Interviewer: How does a nanobody grip a surface where acidic and basic side chains lie beside greasy ones? Our target is a DUF6795 domain-containing protein from Rheinheimera.

Target sequence: MFSWFKKYDVHLSPAVRGTVLLDGKPLANAVVSRELHYDKEYVDRTSTDSDGNFSFPEKNIRSRKPGGLAEMRTRQVIVVQHQQKNYLLWYLTTSSIAPQQAIVQRLSSLNCDLTNDEQEHVFSNIEKPDFPHSTFSICRWAD

Starting nanobody: QVQLQESGGGLVQPGGSLRLSCAASGTIISVRDFGWYRQAPGKERELVASITRSGSINYAESVEGRFTISRDNVKNTLYLQMNSLKPEDTAMYYCRDLMYLSWGQGTQVTVSS

Computed backbone of the complex, before any changes:
């Protein structure tokens, strides 16, 4: 009884920093949308600046859902719109309600040229090494 | 370009059934995550069913046991079977490619006597 009244801190997304290019040149004034789904959808939008840079703040919520019977997952999506077409900058789902170090690191440095092909990027999960992270993205990371 | 075309909506009595379809082009349903959303008048759009590329399915509590999401990978088509319909299910229904945040035009479902 008491556990289903409890609220938990749920980390939906770390702070995001990124750059959007079109064929190597900064893409200014492009609308970037972040959509986070856990118990409902949380949406925010920003625009790229003259250097093609954008950012989003960290997003955390308070929720009773972690105390419930159903397994909950967070879906993280970031897209940029150009000429009425959406380009995928980040797509990842996770069952963690805490920050995950590799995700924090990758979301701090999105480098995204709209001419890139979308790819699946598999990367190490520091907190659970047996369960690598996977994201779909046109972005690229050094190394 | 992703294009999504919903069909199968209509007027139905309480307790009735409808099957919604979403024909997709510019995206491949079997290798992406898809969902059905609905938007009732004056309400926000809400996710009612999703299916991941691996085949994992989730339903909103309000429709679980009554709605079934499925896909036909040959026809590249997503389905929503809606049974035991209630007036509360009245809404515009949209399919969506969850990875591009792409919306269809929607199909109206109206449940009333």
């Amino acid at each position: 009884m008491f556990s289903w009244f409890k609220k938990y801190d749920v980390h939906l997304s770390p702070a995001v920093r990124g750059t959007v290019l079109l064929d190597g040149k900064p893409l200014a004034n492009a609308v970037v949308s972040r959509e986070l789904h856990y118990d409902k959808e949380y949406v925010d939008r920003t625009s790229t600046d003259s250097d093609g840079n954008f950012s989003f703040p960290e997003k955390n919520i308070r929720s009773r859902k972690p105390g419930g019977l159903a397994e909950m997952r967070t879906r993280q999506v970031i897209v940029v719109q150009h000429q009425q077409k959406n380009y995928l900058l980040w797509y990842l789902t996770t069952s963690s309600i805490a920050p995950q170090q590799a995700i924090v690191q990758r979301l701090s440095s999105l480098n995204c040229d709209l001419t890139n092909d979308e790819q699946e990027h598999v990367f190490s999960n520091i907190e659970k090494p047996d369960f690598p992270h996977s994201t779909f993205s046109i972005c690229r990371w050094a190394d | 370009q992703v294009q999504l075309q919903e069909s199968g909506g209509g007027l139905v009595q309480p307790g009735g059934s409808l099957r919604l379809s979403c024909a997709a082009s510019g995206t491949i349903i079997s290798v992406r995550d898809f969902g059905w959303y609905r938007q009732a008048p004056g309400k926000e759009r809400e996710l009612v069913a999703s299916i991941t590329r691996s085949g994992s399915i989730n339903y909103a509590e309000s429709v679980e046991g009554r709605f079934t999401i499925s896909r036909d990978n040959v026809k590249n088509t997503l389905y929503l079977q809606m049974n035991s319909l209630k007036p509360e299910d009245t809404a515009m229904y949209y399919c969506r490619d969850l990875m591009y945040l792409s919306w269809g035009q929607g199909t109206q479902v109206t449940v009333s006597s």

Designer: It has to satisfy charge and shape together, mostly across strands. All structures and binding effects here are computed rather than measured, and may be mistaken. Numbering is sequential along each chain, not by an antibody scheme.

Interviewer: We begin in CDR3, with L to N at position 98 and M to L at 99. L98 rests against target R75, and M99 against target L88, Y91 and F136. Which way does predicted binding change?

Designer: It deteriorates sharply, with no reliable pose. Both mutations may disturb nonpolar packing.

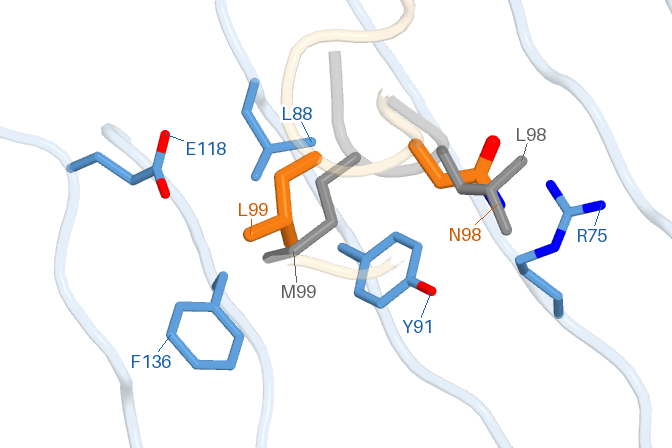
L98N and M99L overlaid on the earlier pose near target R75, L88, Y91 and F136, with old side chains gray, new ones orange and target residues blue. Each close-up shows one of several predicted models, with close polar atoms joined by dashes; the description keeps to bonds found in a majority of the models.

Interviewer: Next is R to Y at position 53, in CDR2, and R to L at 96, in CDR3. R53 touches target F136; R96 forms salt bridges with target E35 and E41. True or false: predictions favor this over the start.

Designer: False; they strongly disfavor it, and the placement is uncertain. Leucine cannot pair with those acids, a plausible cost.

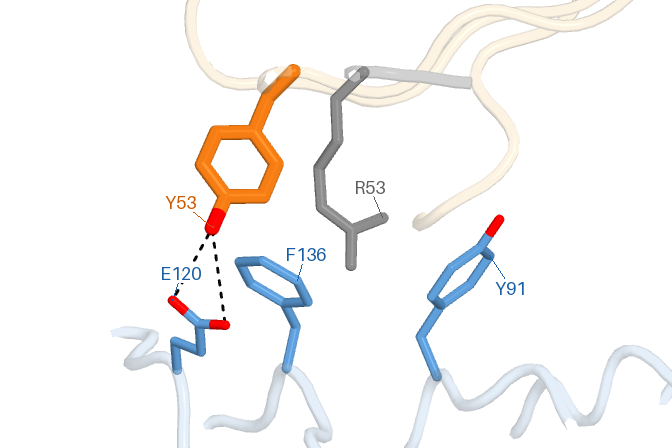
R53Y near target Y91, E120 and F136.

Interviewer: Take D to I at position 33, in CDR1, and M to W at 99. D33 hydrogen-bonds to target Y91, which M99 also touches. Where does modelled binding move?

Designer: Far downward, without a trustworthy pose. Isoleucine cannot make that hydrogen bond, and tryptophan may be too bulky.

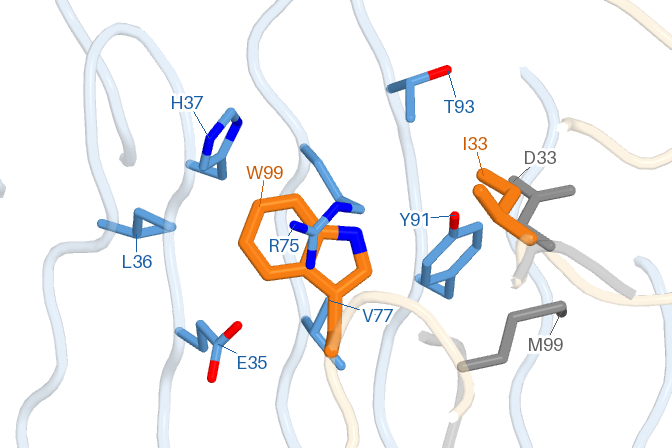
D33I and M99W overlaid on the earlier pose near target R75, V77 and Y91.

Interviewer: I'm curious about R to H at position 96 and L to F at 98, which meet the target's acid pair and R75 respectively. Is a firmer hold expected?

Designer: No, a much looser one. H96 hydrogen-bonds to target E35, but both salt bridges vanish. F98 still lies against target R75, which loses its hydrogen bond to binder Y37. Short, mostly neutral histidine probably replaces arginine poorly.

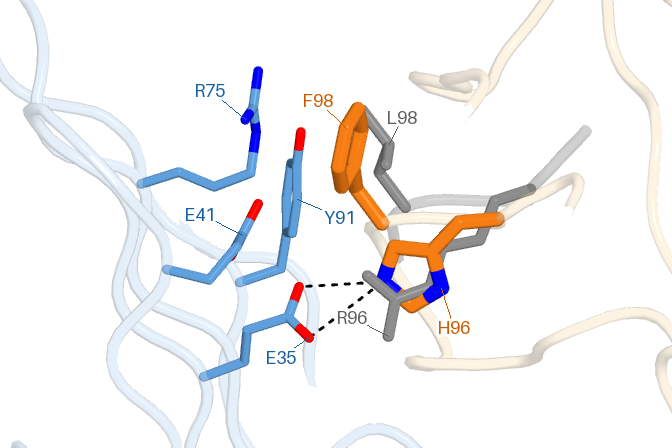
R96H and L98F near target E35, E41 and R75.

Interviewer: R32, in CDR1, pairs with target E118; L101, in CDR3, covers target E35, V77 and V79. Does R to H at position 32, with L to K at 101, improve predicted binding?

Designer: No, it makes it much worse, and no dependable pose emerges. A charge against two valines may be costly.

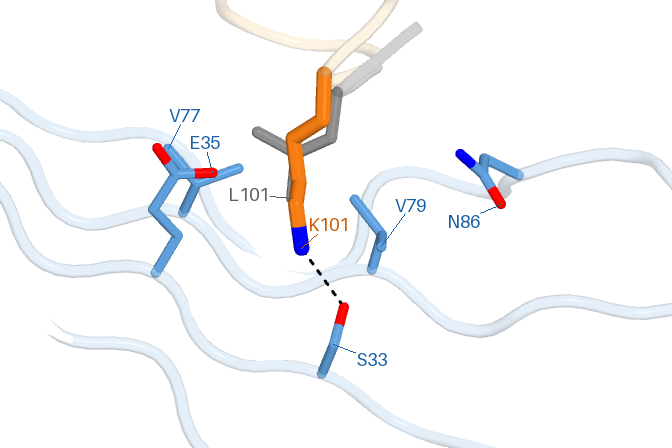
L101K near target E35, V77 and V79.

Interviewer: Now D to E at position 33 and Y to R at 100. D33 contacts target Y91. Y100, in CDR3, touches target L88 and hydrogen-bonds to target E118 and, through its backbone, N86. Give the predicted direction.

Designer: Binding improves, making this the best design so far. E33 keeps Y91 and reaches target R75 in a salt bridge. R100 gives up L88, keeps the backbone bond and forms a salt bridge with E118. Binder E61 also pairs with target K65. Better charge matching probably helps, though neither mutation is isolated.

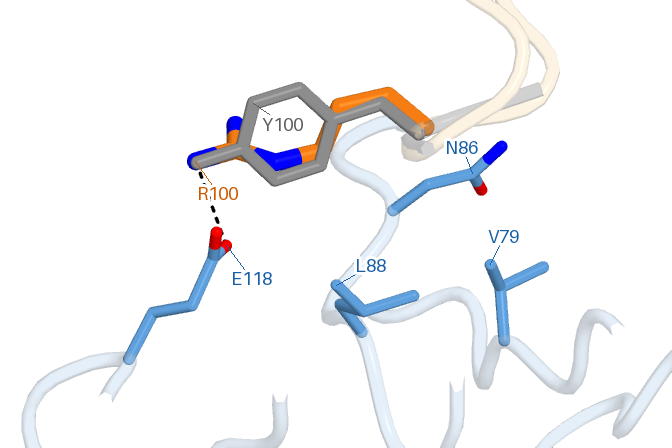
Y100R near target N86, L88 and E118.

Interviewer: Building on that, consider R to V at position 53 and R to K at 96. R53 now pairs with target E120 besides touching F136; R96 bridges target E35 and E41. True or false: modelled binding benefits.

Designer: False; it suffers. V53 makes no lasting contact, K96 pairs only with E35, and binder E61 loses its bridge. Arginine's broad tip seems better suited to spanning two acids.

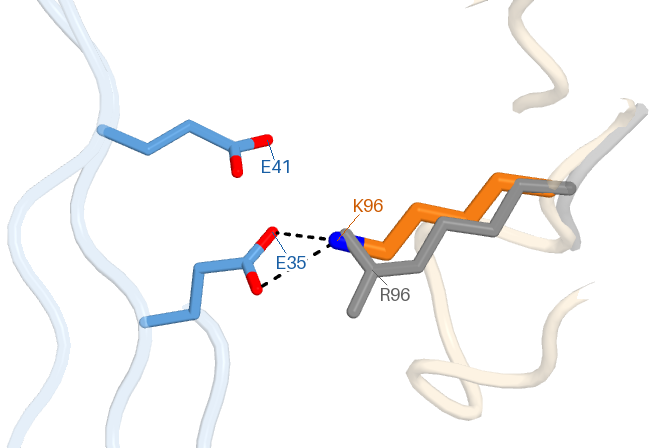
R96K near target E35 and E41.

Interviewer: What about M to V at position 99 and L to A at 101, which cover the target's aromatic patch and valines respectively? Which way does the binding prediction go?

Designer: Steeply downward, with no convincing pose. Smaller side chains probably leave those surfaces poorly covered.

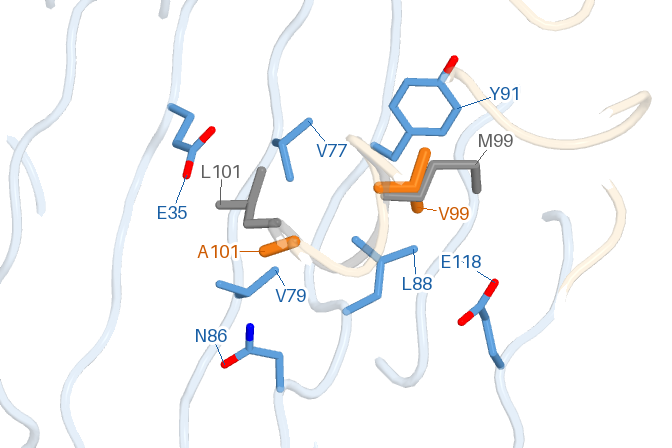
M99V and L101A near target V77, V79, L88 and Y91.

Interviewer: I wonder about R to K at position 32 and R to E at 96. The former arginine pairs with target E118, the latter with E35 and E41. Is the modelled grip firmer?

Designer: No, far weaker, and the pose shifts. K32 finds no stable partner, while E96 sits near target E35, where repulsion is likely.

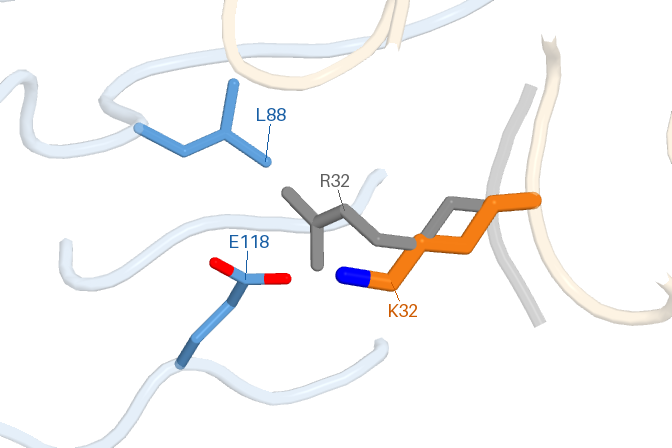
R32K near target L88 and E118.

Interviewer: Try L to F at position 98, against target R75, and L to Y at 101, against target E35, V77 and V79. Does predicted binding improve?

Designer: No, it worsens. F98 retains R75. Y101 keeps the old contacts, adds target S33 and hydrogen-bonds to target E35 and, by its backbone, N86. But binder R96 loses target E41, and binder R100 loses N86. The rings may gain contacts at their neighbours' expense.

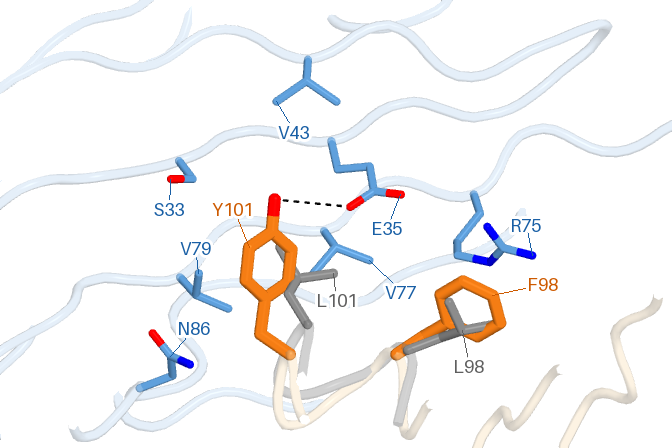
L98F and L101Y near target E35, R75, V77 and N86.

Interviewer: Next come L to W at position 98, beside target R75, and M to D at 99, on target L88, Y91 and F136. How is binding expected to change?

Designer: It deteriorates greatly, leaving the pose unresolved. Burying aspartate on a greasy patch is probably expensive, and tryptophan may crowd the loop.

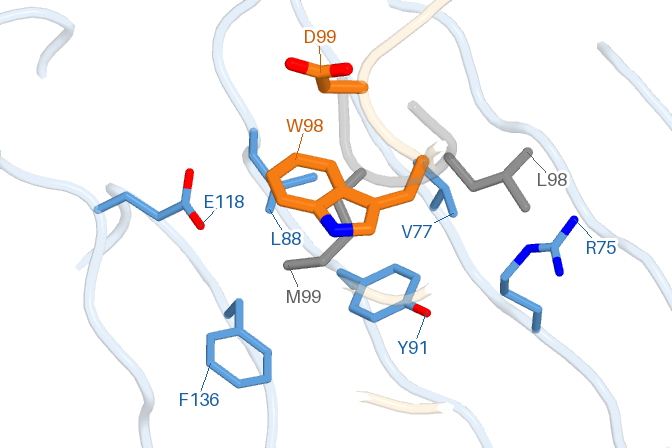
L98W and M99D near target R75, L88, Y91 and F136.

Interviewer: Consider E to F at position 33 and R to Y at 53. E33 holds target R75 and Y91; R53 holds target E120 and F136. True or false: the prediction favors these rings.

Designer: False, by a wide margin, and no credible pose appears. Neither ring can form a salt bridge, which may explain it.

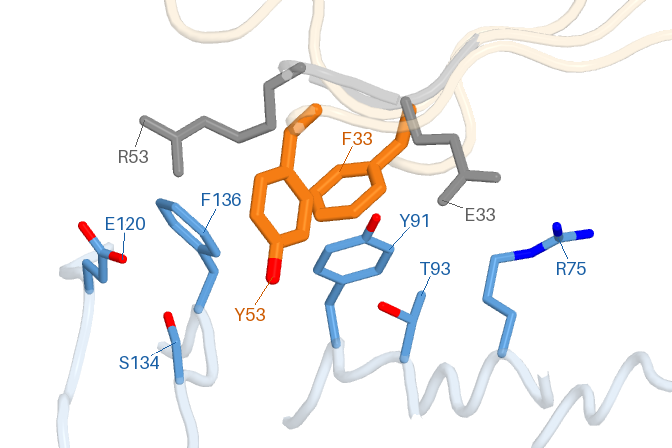
E33F and R53Y overlaid on the earlier pose near target R75, Y91, E120 and F136.

Interviewer: With M to E at position 99 and L to E at 101, replacing the contacts to the target's aromatics and valines, where does computed binding head?

Designer: Far downward, with no settled placement. Carboxylates probably suit neither nonpolar patch, and target E35 could repel binder E101.

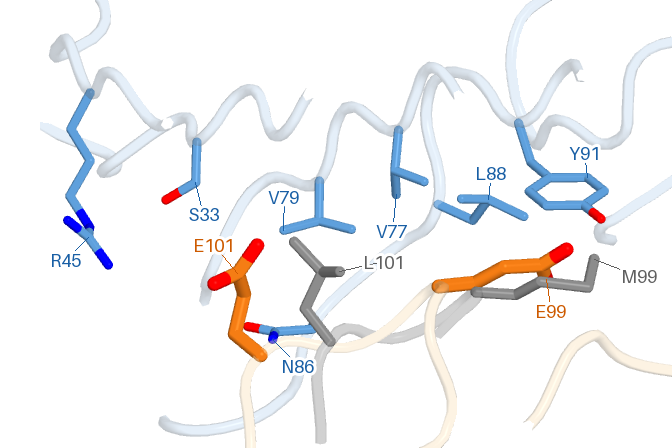
M99E and L101E near target V77, V79, L88 and Y91.

Interviewer: I'm curious about S to K at position 30 and R to A at 32, both in CDR1. S30 has no lasting contact; R32 pairs with target E118. Is the target predicted to be held more firmly?

Designer: Yes, more firmly, so this becomes the best design so far. Neither new residue keeps a steady contact. Binder L98 gains a backbone hydrogen bond to target R75, though binder R96 now sits near that like charge. Binder L47, E61 and M99 lose target H37, K65 and L88 respectively. These contacts don't readily explain the gain.

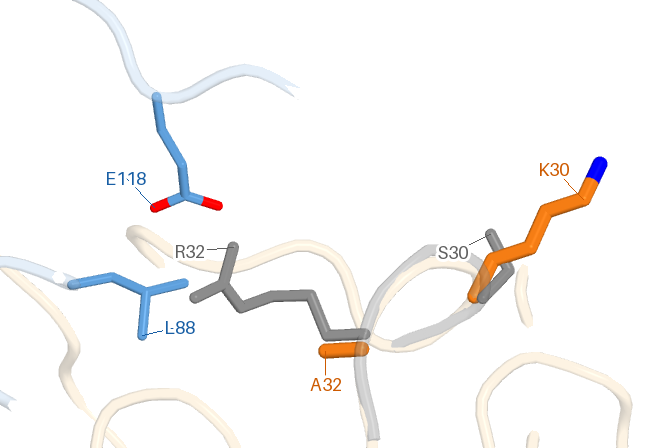
S30K and R32A with target L88 and E118.

Interviewer: From there, take T to S at position 52, in CDR2, and R to L at 96. T52 grazes target R73; R96 bridges target E35 and E41. Does modelled binding improve?

Designer: No, it gets much worse. S52 still grazes R73, but L96 has no stable contact. Binder R45 takes over both acids and L101 gains a backbone bond to target N86, while L98 loses its own to target R75. The substitute bridges apparently cannot compensate.

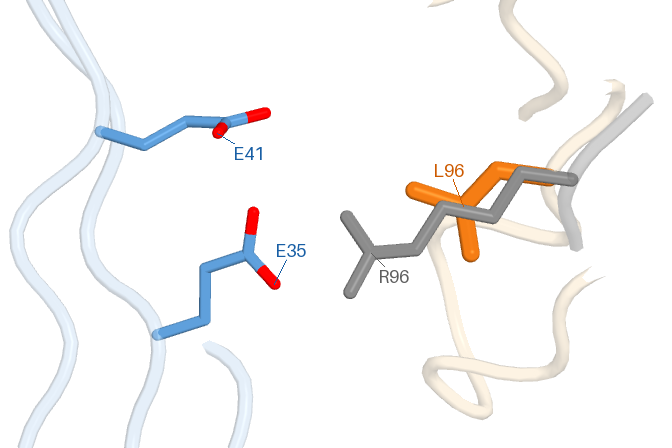
R96L near target E35 and E41.

Interviewer: This step has E to D at position 33 and M to I at 99. E33 now pairs with target R73 and R75 and hydrogen-bonds to Y91; M99 touches target Y91 and F136. What is the predicted direction?

Designer: Binding deteriorates sharply. D33 only brushes R75 and Y91, I99 trades F136 for target L88, and binder L98 loses its backbone bond. Both replacements probably lack reach.

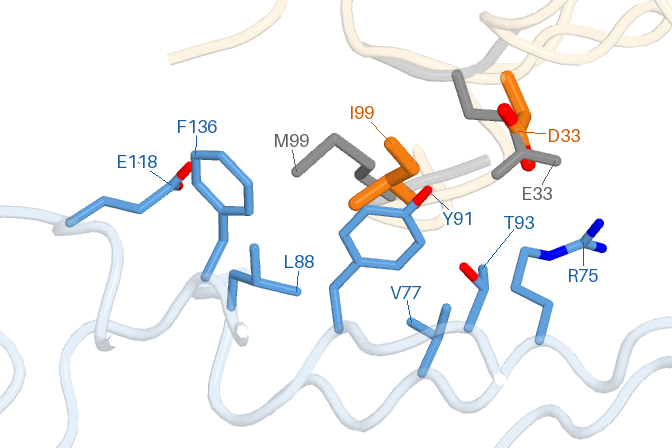
E33D and M99I near target R75, L88, Y91 and F136.

Interviewer: Which design comes out best overall?

Designer: The one carrying S to K at position 30, R to A at 32, D to E at 33 and Y to R at 100. It is predicted to bind far better than the start, with a confidently modelled interface.

Final sequence: QVQLQESGGGLVQPGGSLRLSCAASGTIIKVAEFGWYRQAPGKERELVASITRSGSINYAESVEGRFTISRDNVKNTLYLQMNSLKPEDTAMYYCRDLMRLSWGQGTQVTVSS

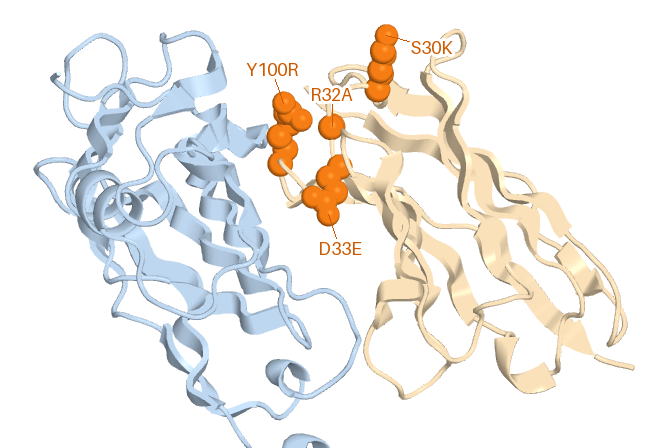
The whole final complex, target pale blue and binder pale orange, with side chains differing from the start as orange spheres.

Interviewer: What does this target want from a binder?

Designer: Mutations came in pairs, so individual preferences are inferences. The predictions favor arginine at 96 for target E35 and E41, arginine at 100 for target E118, and glutamate at 33 for target R73, R75 and Y91. They favor nonpolar side chains alongside: leucine at 98 against target R75, methionine at 99 on target Y91 and F136, and leucine at 101 over target V77 and V79. Binder R53 supports this at target F136, and framework Y37 at target E41, while arginine at 32 appears dispensable. They disfavor replacing R96, putting charges at 99 or 101, shrinking those side chains, or loading positions 98, 99 and 101 with bulky rings.